Client: What is the target?

Consultant: An AraC family transcriptional regulator from Bauldia litoralis, possibly just one domain of it. The site spans strands and loops, with hydrophobic side chains beside a charged patch.

Client: Here is the target sequence: MELRKLPGMVYAGVRSVGPYNTVGPAFERIFSWAAGAGLLTPETRVIGLSWDDPGQVPADRLRYDAAITLLRPVETPDDIHVAALPAMTWAMTTHEGNYATMPVSFKRIGTAIDERNDLVYVPMCGLEIYLNDPSDTPEADLRTDIALPVVQVPIVG

And the starting minibinder: DIEEIAKSMRKIMKKVGMSLKYYPRIVKRLLEKIEEDEELRELFEKLEDMAENSDDTEELQMLFAELLEVLFE

This is the structural model for those sequences.
């Protein structure tokens, strides 16, 4: 686990509500739209935002945004929203392989945060940054940066 | 008005789902900075208003995250 300051990110996203293994159509929708709108560049990041704790919220109500980063806000269809994440510090690790095991990696980050007296967890979203494309990458070679938002608090004394 | 600031922060923390184990550190830092930091004061007032008047949890959570970044930068 490492701490990384990330700049603020503007994104366009498609909301998916349900078990995380059902988010595929949301990614298909955001990619199809972005390609048709001429918005994809080498700088574009594919991200996922998870707004619920799967340990506390039933799977059929989990909120997820399948998203791409934008250089600036743009007009979007009704089913695509534009929003921004603030600049902040993230507790991060690279998840290797199958996406189905990402909740285990998020739990490890959460435990590591709780074990440090100098970190405060920020209740916002989990962040996923997809580093390679599953359509042309063997499963064992998939790499996804996963992150939880934190602030670092000086230890007194 | 120290007691009102502390009570407001506790209310905000409960609404965003923040663990209260952090409450003493957050409130201490807020009280140290709020009189001299206009940006922080504006963020806190916006959070107080939003926590009272809005049911948009995601916007409240993102604004709270911004407050914490300002508090501990």
């Amino acid at each position: 686990m490492e701490l990384r300051k990330l700049p603020g990110m503007v994104y366009a996203g498609v909301r998916s509500v349900g078990p995380y293994n059902t988010v595929g159509p949301a990614f298909e929708r955001i990619f199809s739209w972005a390609a048709g709108a001429g918005l994809l560049t080498p700088e574009t990041r594919v991200i996922g935002l998870s707004w619920d704790d799967p340990g506390q919220v039933p799977a059929d109500r989990l909120r997820y945004d399948a998203a791409i980063t934008l250089l600036r806000p743009v007009e979007t269809p009704d089913d695509i929203h534009v929003a921004a994440l603030p600049a902040m510090t993230w507790a991060m690790t690279t998840h290797e392989g199958n996406y189905a095991t990402m909740p285990v990696s998020f739990k490890r980050i959460g435990t590591a945060i709780d074990e440090r007296n100098d970190l405060v967890y920020v209740p916002m979203c989990g962040l996923e940054i997809y580093l390679n494309d599953p359509s042309d990458t063997p499963e064992a070679d998939l790499r996804t940066d996963i992150a939880l938002p934190v602030v670092q608090v000086p230890i007194v004394g | 008005d120290i007691e009102e600031i502390a009570k407001s922060m506790r209310k905000i923390m409960k609404k965003v789902g923040m663990s209260l184990k952090y409450y003493p550190r957050i409130v201490k830092r807020l009280l140290e900075k709020i009189e001299e930091d206009e940006e922080l004061r504006e963020l806190f007032e916006k959070l107080e208003d939003m926590a009272e008047n809005s049911d948009d949890t995601e916007e409240l959570q993102m604004l709270f995250a911004e407050l914490l970044e300002v508090l501990f930068e």

Consultant: The binder's fourth helix supplies most of the contacts. Every structure and outcome here is a computed prediction, with no lab measurement behind it. We compare each mutant with the baseline, the best design so far.

Client: Binder Glu58 forms salt bridges with target Arg15 and Arg63 and rests against Trp51. Is E58Q bad news for binding?

Consultant: No, good news: predicted binding rises, and this becomes the baseline. Gln58 hydrogen-bonds to target Arg15 and keeps Trp51, while binder Gln61 gains hydrogen bonds to target Arg63 and the backbone of Trp51 and Met124. Target Asp65 lies nearby, so a neutral amide may avoid repulsion.

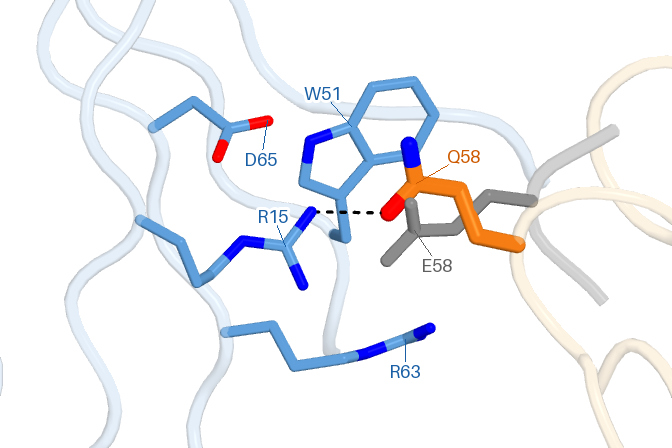
E58Q beside target Arg15, Trp51, Arg63 and Asp65, with the old side chain gray, the new one orange and target residues blue. Only one of the repeated predictions is pictured each time, with dashes for its possible hydrogen bonds; the text follows the consensus of the predictions, so the two can differ.

Client: Binder Gln61 has those bonds and another to the target's Pro123 backbone; binder Phe72 lies against target Val151, Val153 and Pro154. Could Q61H with F72L weaken the interaction?

Consultant: Yes, it likely does, so the baseline stays. No reliable pose emerges. Histidine may fit the polar site poorly, or leucine may cover less hydrophobic surface, but I can't separate the two.

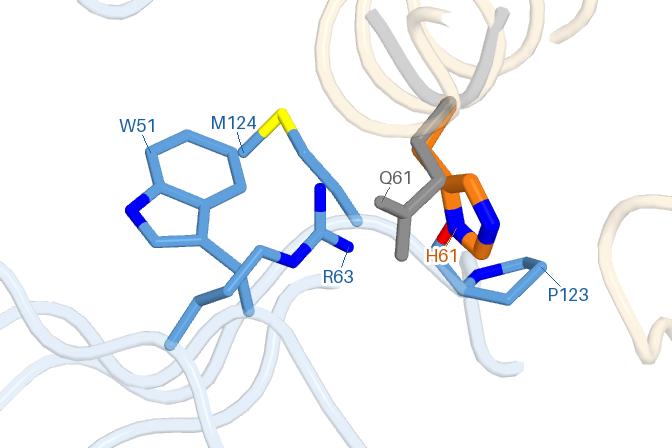
Q61H with target Trp51, Arg63, Pro123 and Met124.

Client: Binder Glu66 has no steady target contact. How would you describe the impact of E66D?

Consultant: Negligible, most likely, and it isn't kept. Asp66 finds no lasting partner either, and the charge is unchanged.

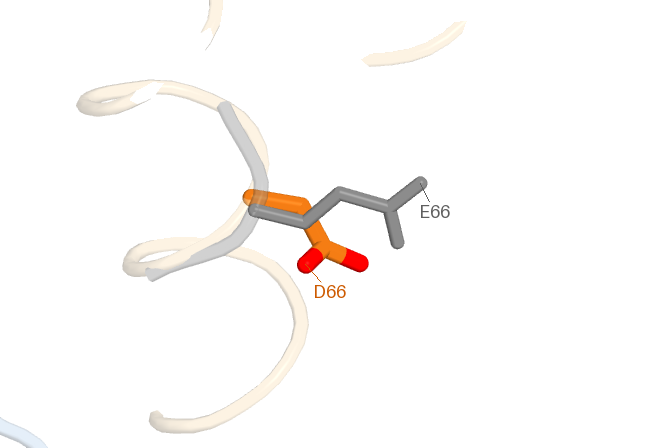
E66D, with no target residue close enough to draw.

Client: Binder Met18, in a loop, touches target Pro123. Does M18V gain or lose affinity?

Consultant: It loses predicted affinity. Val18 still meets the proline, but binder Lys21 loses its salt bridge to target Asp114 and binder Gln61 loses some hydrogen bonds, despite new bonds elsewhere. The shorter, branched side chain may seat the binder differently.

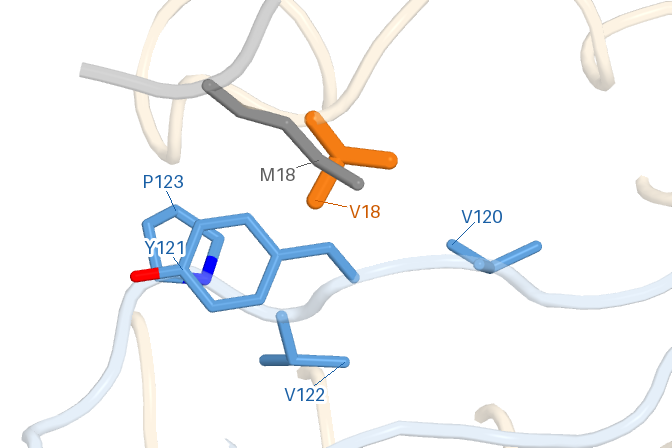
M18V with target Val120, Tyr121, Val122 and Pro123.

Client: Binder Gln58 bonds to target Arg15, and binder Gln61 to target Arg63 and nearby backbone. Is Q58E with Q61N bad news?

Consultant: Yes, predicted binding suffers. Glu58 recovers its salt bridges, but Asn61 keeps only its contact and backbone bond with target Pro123. Its shorter reach could matter, as could the restored charge at 58.

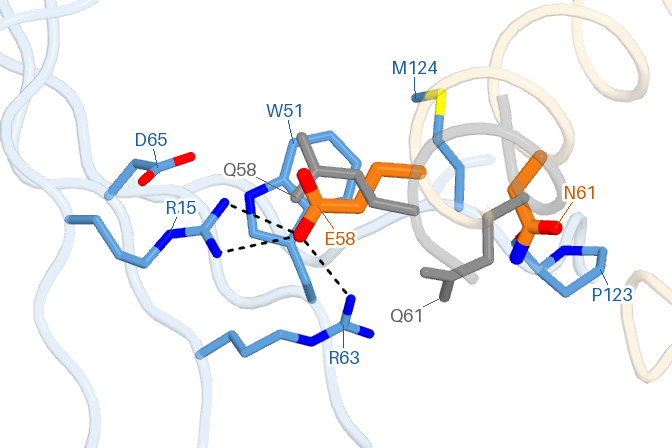
Q61N and Q58E with target Arg15, Trp51, Arg63, Asp65, Pro123 and Met124.

Client: Binder Met62 nestles against target Trp51 and Met124. Could M62W weaken the interaction?

Consultant: Yes, it likely weakens it greatly. The binder has no dependable placement, which suggests the rigid indole is too bulky for this space.

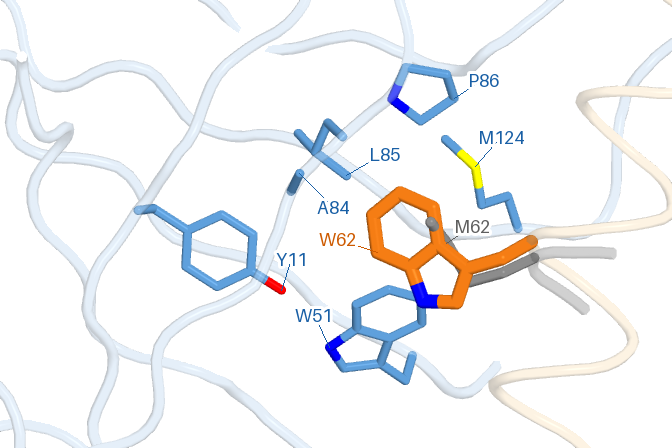
M62W with target Tyr11, Trp51, Ala84, Leu85, Pro86 and Met124.

Client: Binder Gln58 sits against target Trp51 while bonding to Arg15. How would you describe the impact of Q58Y?

Consultant: Strongly negative, most likely. The pose is too uncertain to read contacts from. A large ring may crowd this polar corner and fail to reproduce the amide's hydrogen bond.

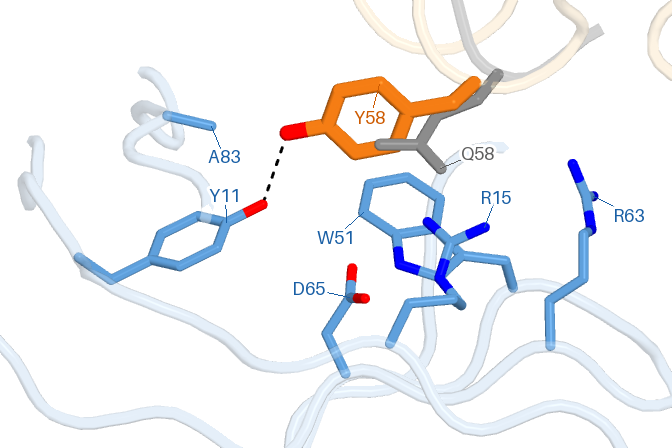
Q58Y with target Tyr11, Arg15, Trp51, Arg63, Asp65 and Ala83.

Client: Binder Lys21 makes a salt bridge with target Asp114. Does K21M gain or lose affinity?

Consultant: Neither; predicted affinity is about the same, so Lys21 stays. Met21 simply leans on that aspartate, and binder Arg25 and Phe72 pick up contacts. The bridge seems dispensable, as water-exposed ones often are.

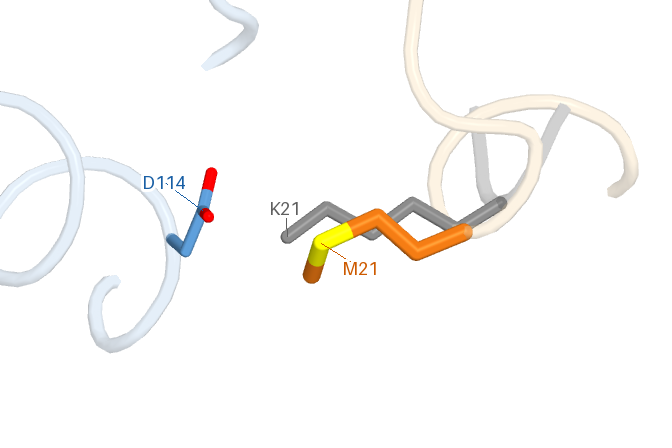
K21M with target Asp114.

Client: Back to binder Gln61, with its bonds to target Arg63 and the backbone of Trp51, Pro123 and Met124. Is Q61I bad news?

Consultant: Yes, modelled binding falls. Ile61 touches target Pro123 and Met124, but its side chain cannot hydrogen-bond, and binder Thr57 loses its bond to target Arg63. A branched hydrocarbon probably sits poorly among these polar groups.

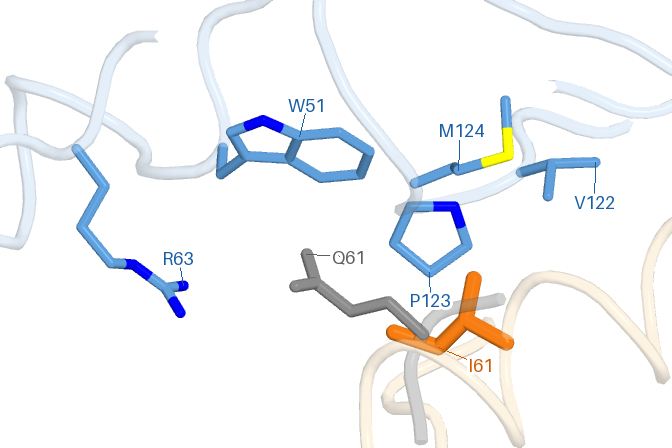
Q61I with target Trp51, Arg63, Val122, Pro123 and Met124.

Client: Binder Phe64 rests on target Pro123. Could F64L weaken the interaction?

Consultant: Unlikely; it should stay similar, and the baseline holds. Leu64 only grazes the proline, so the ring's contact apparently adds little.

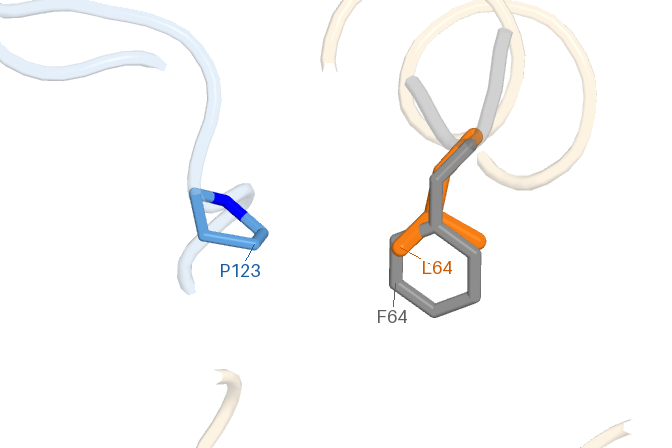
F64L with target Pro123.

Client: Binder Met62 again, against target Trp51 and Met124. How would you describe the impact of M62V?

Consultant: Positive, most likely, and it joins the baseline. Val62 keeps both partners, while binder Ala65 reaches target Met88 and binder Glu66 reaches target Pro86. A compact side chain may let the helix settle closer. The Lys21 salt bridge on the binder disappears.

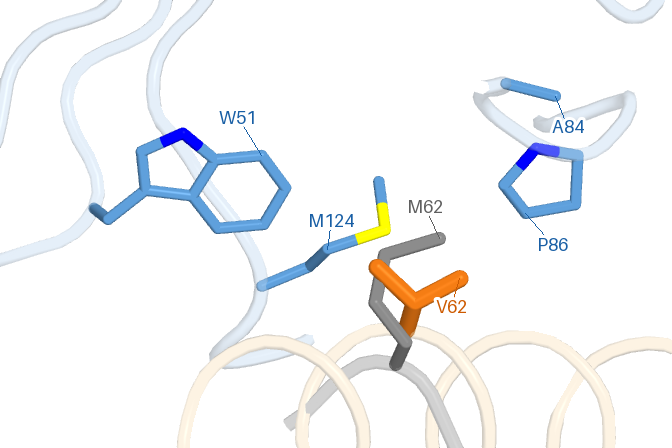
M62V with target Trp51, Ala84, Pro86 and Met124.

Client: Binder Glu66 now touches target Pro86, and binder Gln58 still bonds to target Arg15. Does Q58E with E66K gain or lose affinity?

Consultant: It loses computed affinity. Lys66 hardly reaches the proline. Glu58 pairs with both target arginines, but binder Gln61 gives up most of its hydrogen bonds. This mutant alone can't tell us which mutation is responsible.

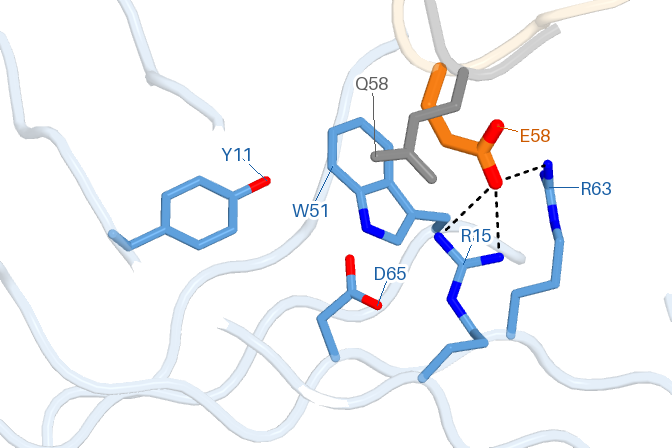
Q58E with target Tyr11, Arg15, Trp51, Arg63 and Asp65.

Client: Then take Q58E alone, replacing the amide that meets target Arg15 and Trp51. Is that bad news?

Consultant: Yes, predicted binding drops. The salt bridges return, but the carboxylate lies close to the like charge of target Asp65, and binder Gln61 loses the same bonds. Repulsion, plus the cost of stripping water from a charge, plausibly outweighs the pairing.

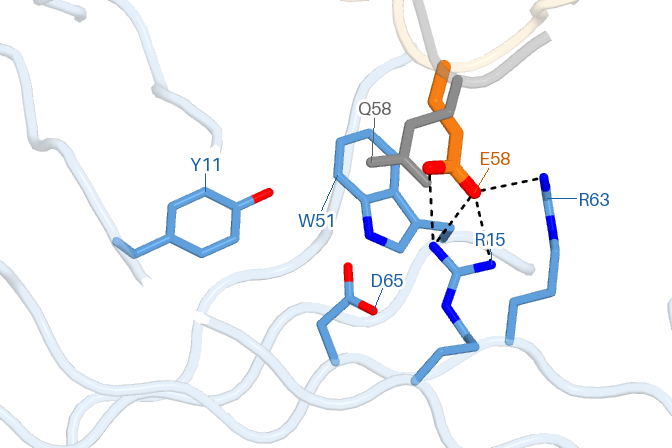
Q58E alone, with target Tyr11, Arg15, Trp51, Arg63 and Asp65.

Client: Binder Glu69 lies against target Met88. Could E69A weaken the interaction?

Consultant: Unlikely; it should strengthen it, and we carry it forward. Ala69 keeps that contact, and a methyl group probably suits the hydrophobic surface better than a carboxylate. Binder Gln61 loses those same bonds here too, so they don't appear essential.

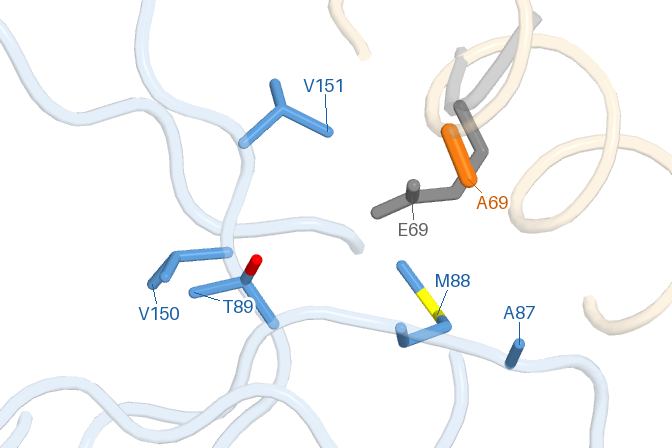
E69A with target Ala87, Met88, Thr89, Val150 and Val151.

Client: Binder Val62 touches target Trp51 and Met124, and binder Leu68 touches target Val122. How would you describe the impact of V62F with L68Y?

Consultant: Very negative, most likely. No trustworthy pose is found. Crowding at 62 would agree with the tryptophan result, though Tyr68 could also contribute.

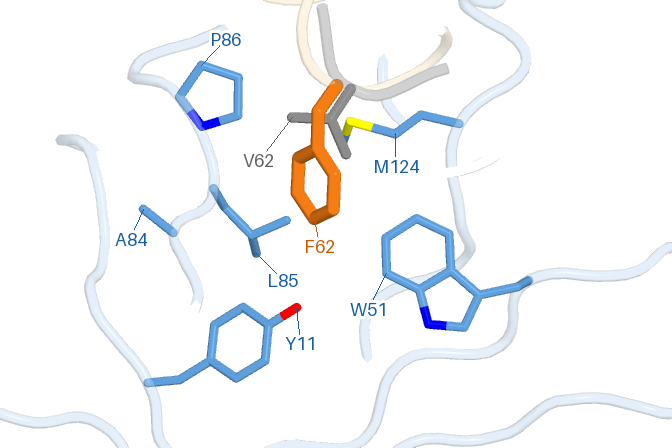
V62F with target Tyr11, Trp51, Ala84, Leu85, Pro86 and Met124.

Client: Binder Gln61 now bonds only to the target's Pro123 backbone, and binder Glu66 touches target Pro86. Does Q61S with E66D gain or lose affinity?

Consultant: It gains predicted affinity, and both mutations enter the baseline. Ser61 just brushes target Trp51, Pro123 and Met124, while Asp66 keeps Pro86. The contacts don't explain the gain, though smaller side chains might ease the fit. E66D was neutral earlier, before that position touched the target, so neither mutation gets sole credit.

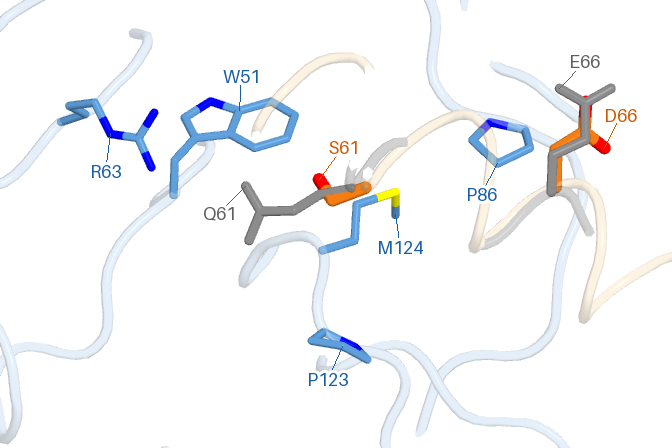
Q61S and E66D with target Trp51, Arg63, Pro86, Pro123 and Met124.

Client: Binder Met18 touches target Pro123, and binder Gln58 meets target Arg15 and Trp51. Is M18V with Q58L bad news?

Consultant: Yes, predicted binding suffers badly. Val18 only skims the target. Leu58 contacts target Trp51 and Met124 but has no bond to Arg15, and binder Val62 and Ala65 lose packing, suggesting a displaced helix. M18V was already unfavorable alone, so leucine's share is uncertain.

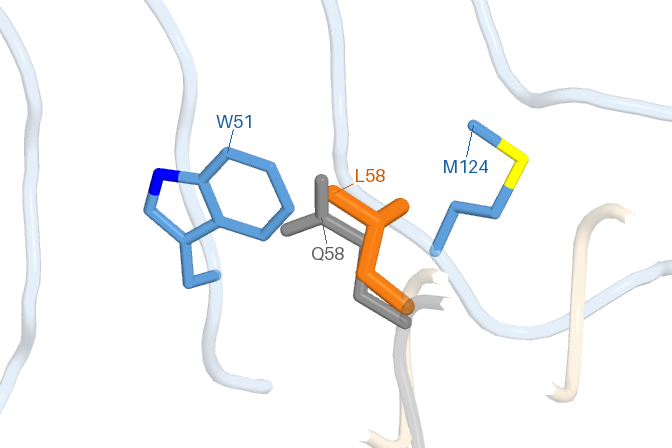
Q58L with target Trp51 and Met124, the old binder laid onto the new pose.

Client: Binder Phe44 and Glu48, in the third helix, make no steady target contacts. Could F44Y with E48V weaken the interaction?

Consultant: Unlikely; it should stay similar, and neither is kept. Both new residues remain clear of the target, which probably explains it.

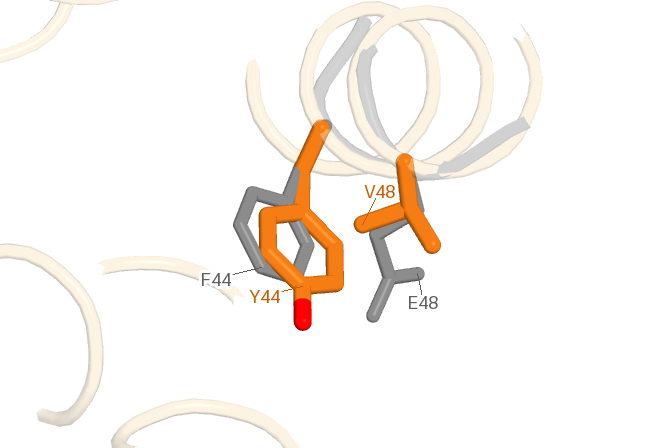
F44Y and E48V, with no target residue close enough to draw.

Client: Which design comes out best overall?

Consultant: The one carrying E58Q, Q61S, M62V, E66D and E69A. It is predicted to bind far better than the start, with a confidently modelled interface. Its sequence is: DIEEIAKSMRKIMKKVGMSLKYYPRIVKRLLEKIEEDEELRELFEKLEDMAENSDDTQELSVLFADLLAVLFE

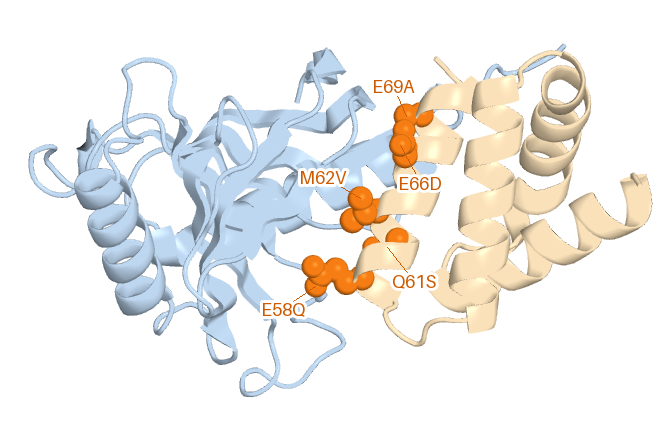
The final complex, with the target pale blue, the binder pale orange and side chains that differ from the start as orange spheres.

Client: So what does this target want from a binder?

Consultant: The predictions favor a fourth helix with compact side chains along the middle of its binding face. At binder position 58, they prefer a neutral amide that can bond to target Arg15 without repelling Asp65. Position 62 suits a small hydrophobic residue against target Trp51 and Met124, and alanines at 65 and 69 fit against target Met88. Ser61 and Asp66 are favored as a pair.

Larger hydrophobic residues complete the interface: binder Leu68 on target Val122, Phe72 on target Val151, Val153 and Pro154, and Met18 on target Pro123. Binder Tyr22 and Arg25 add contacts with target Val120 and Val153, respectively, while positions 21, 44, 48 and 64 tolerate the substitutions tried.

The predictions argue against glutamate at binder positions 58 and 69, aromatic bulk at 58 or 62, isoleucine at 61 and valine at 18.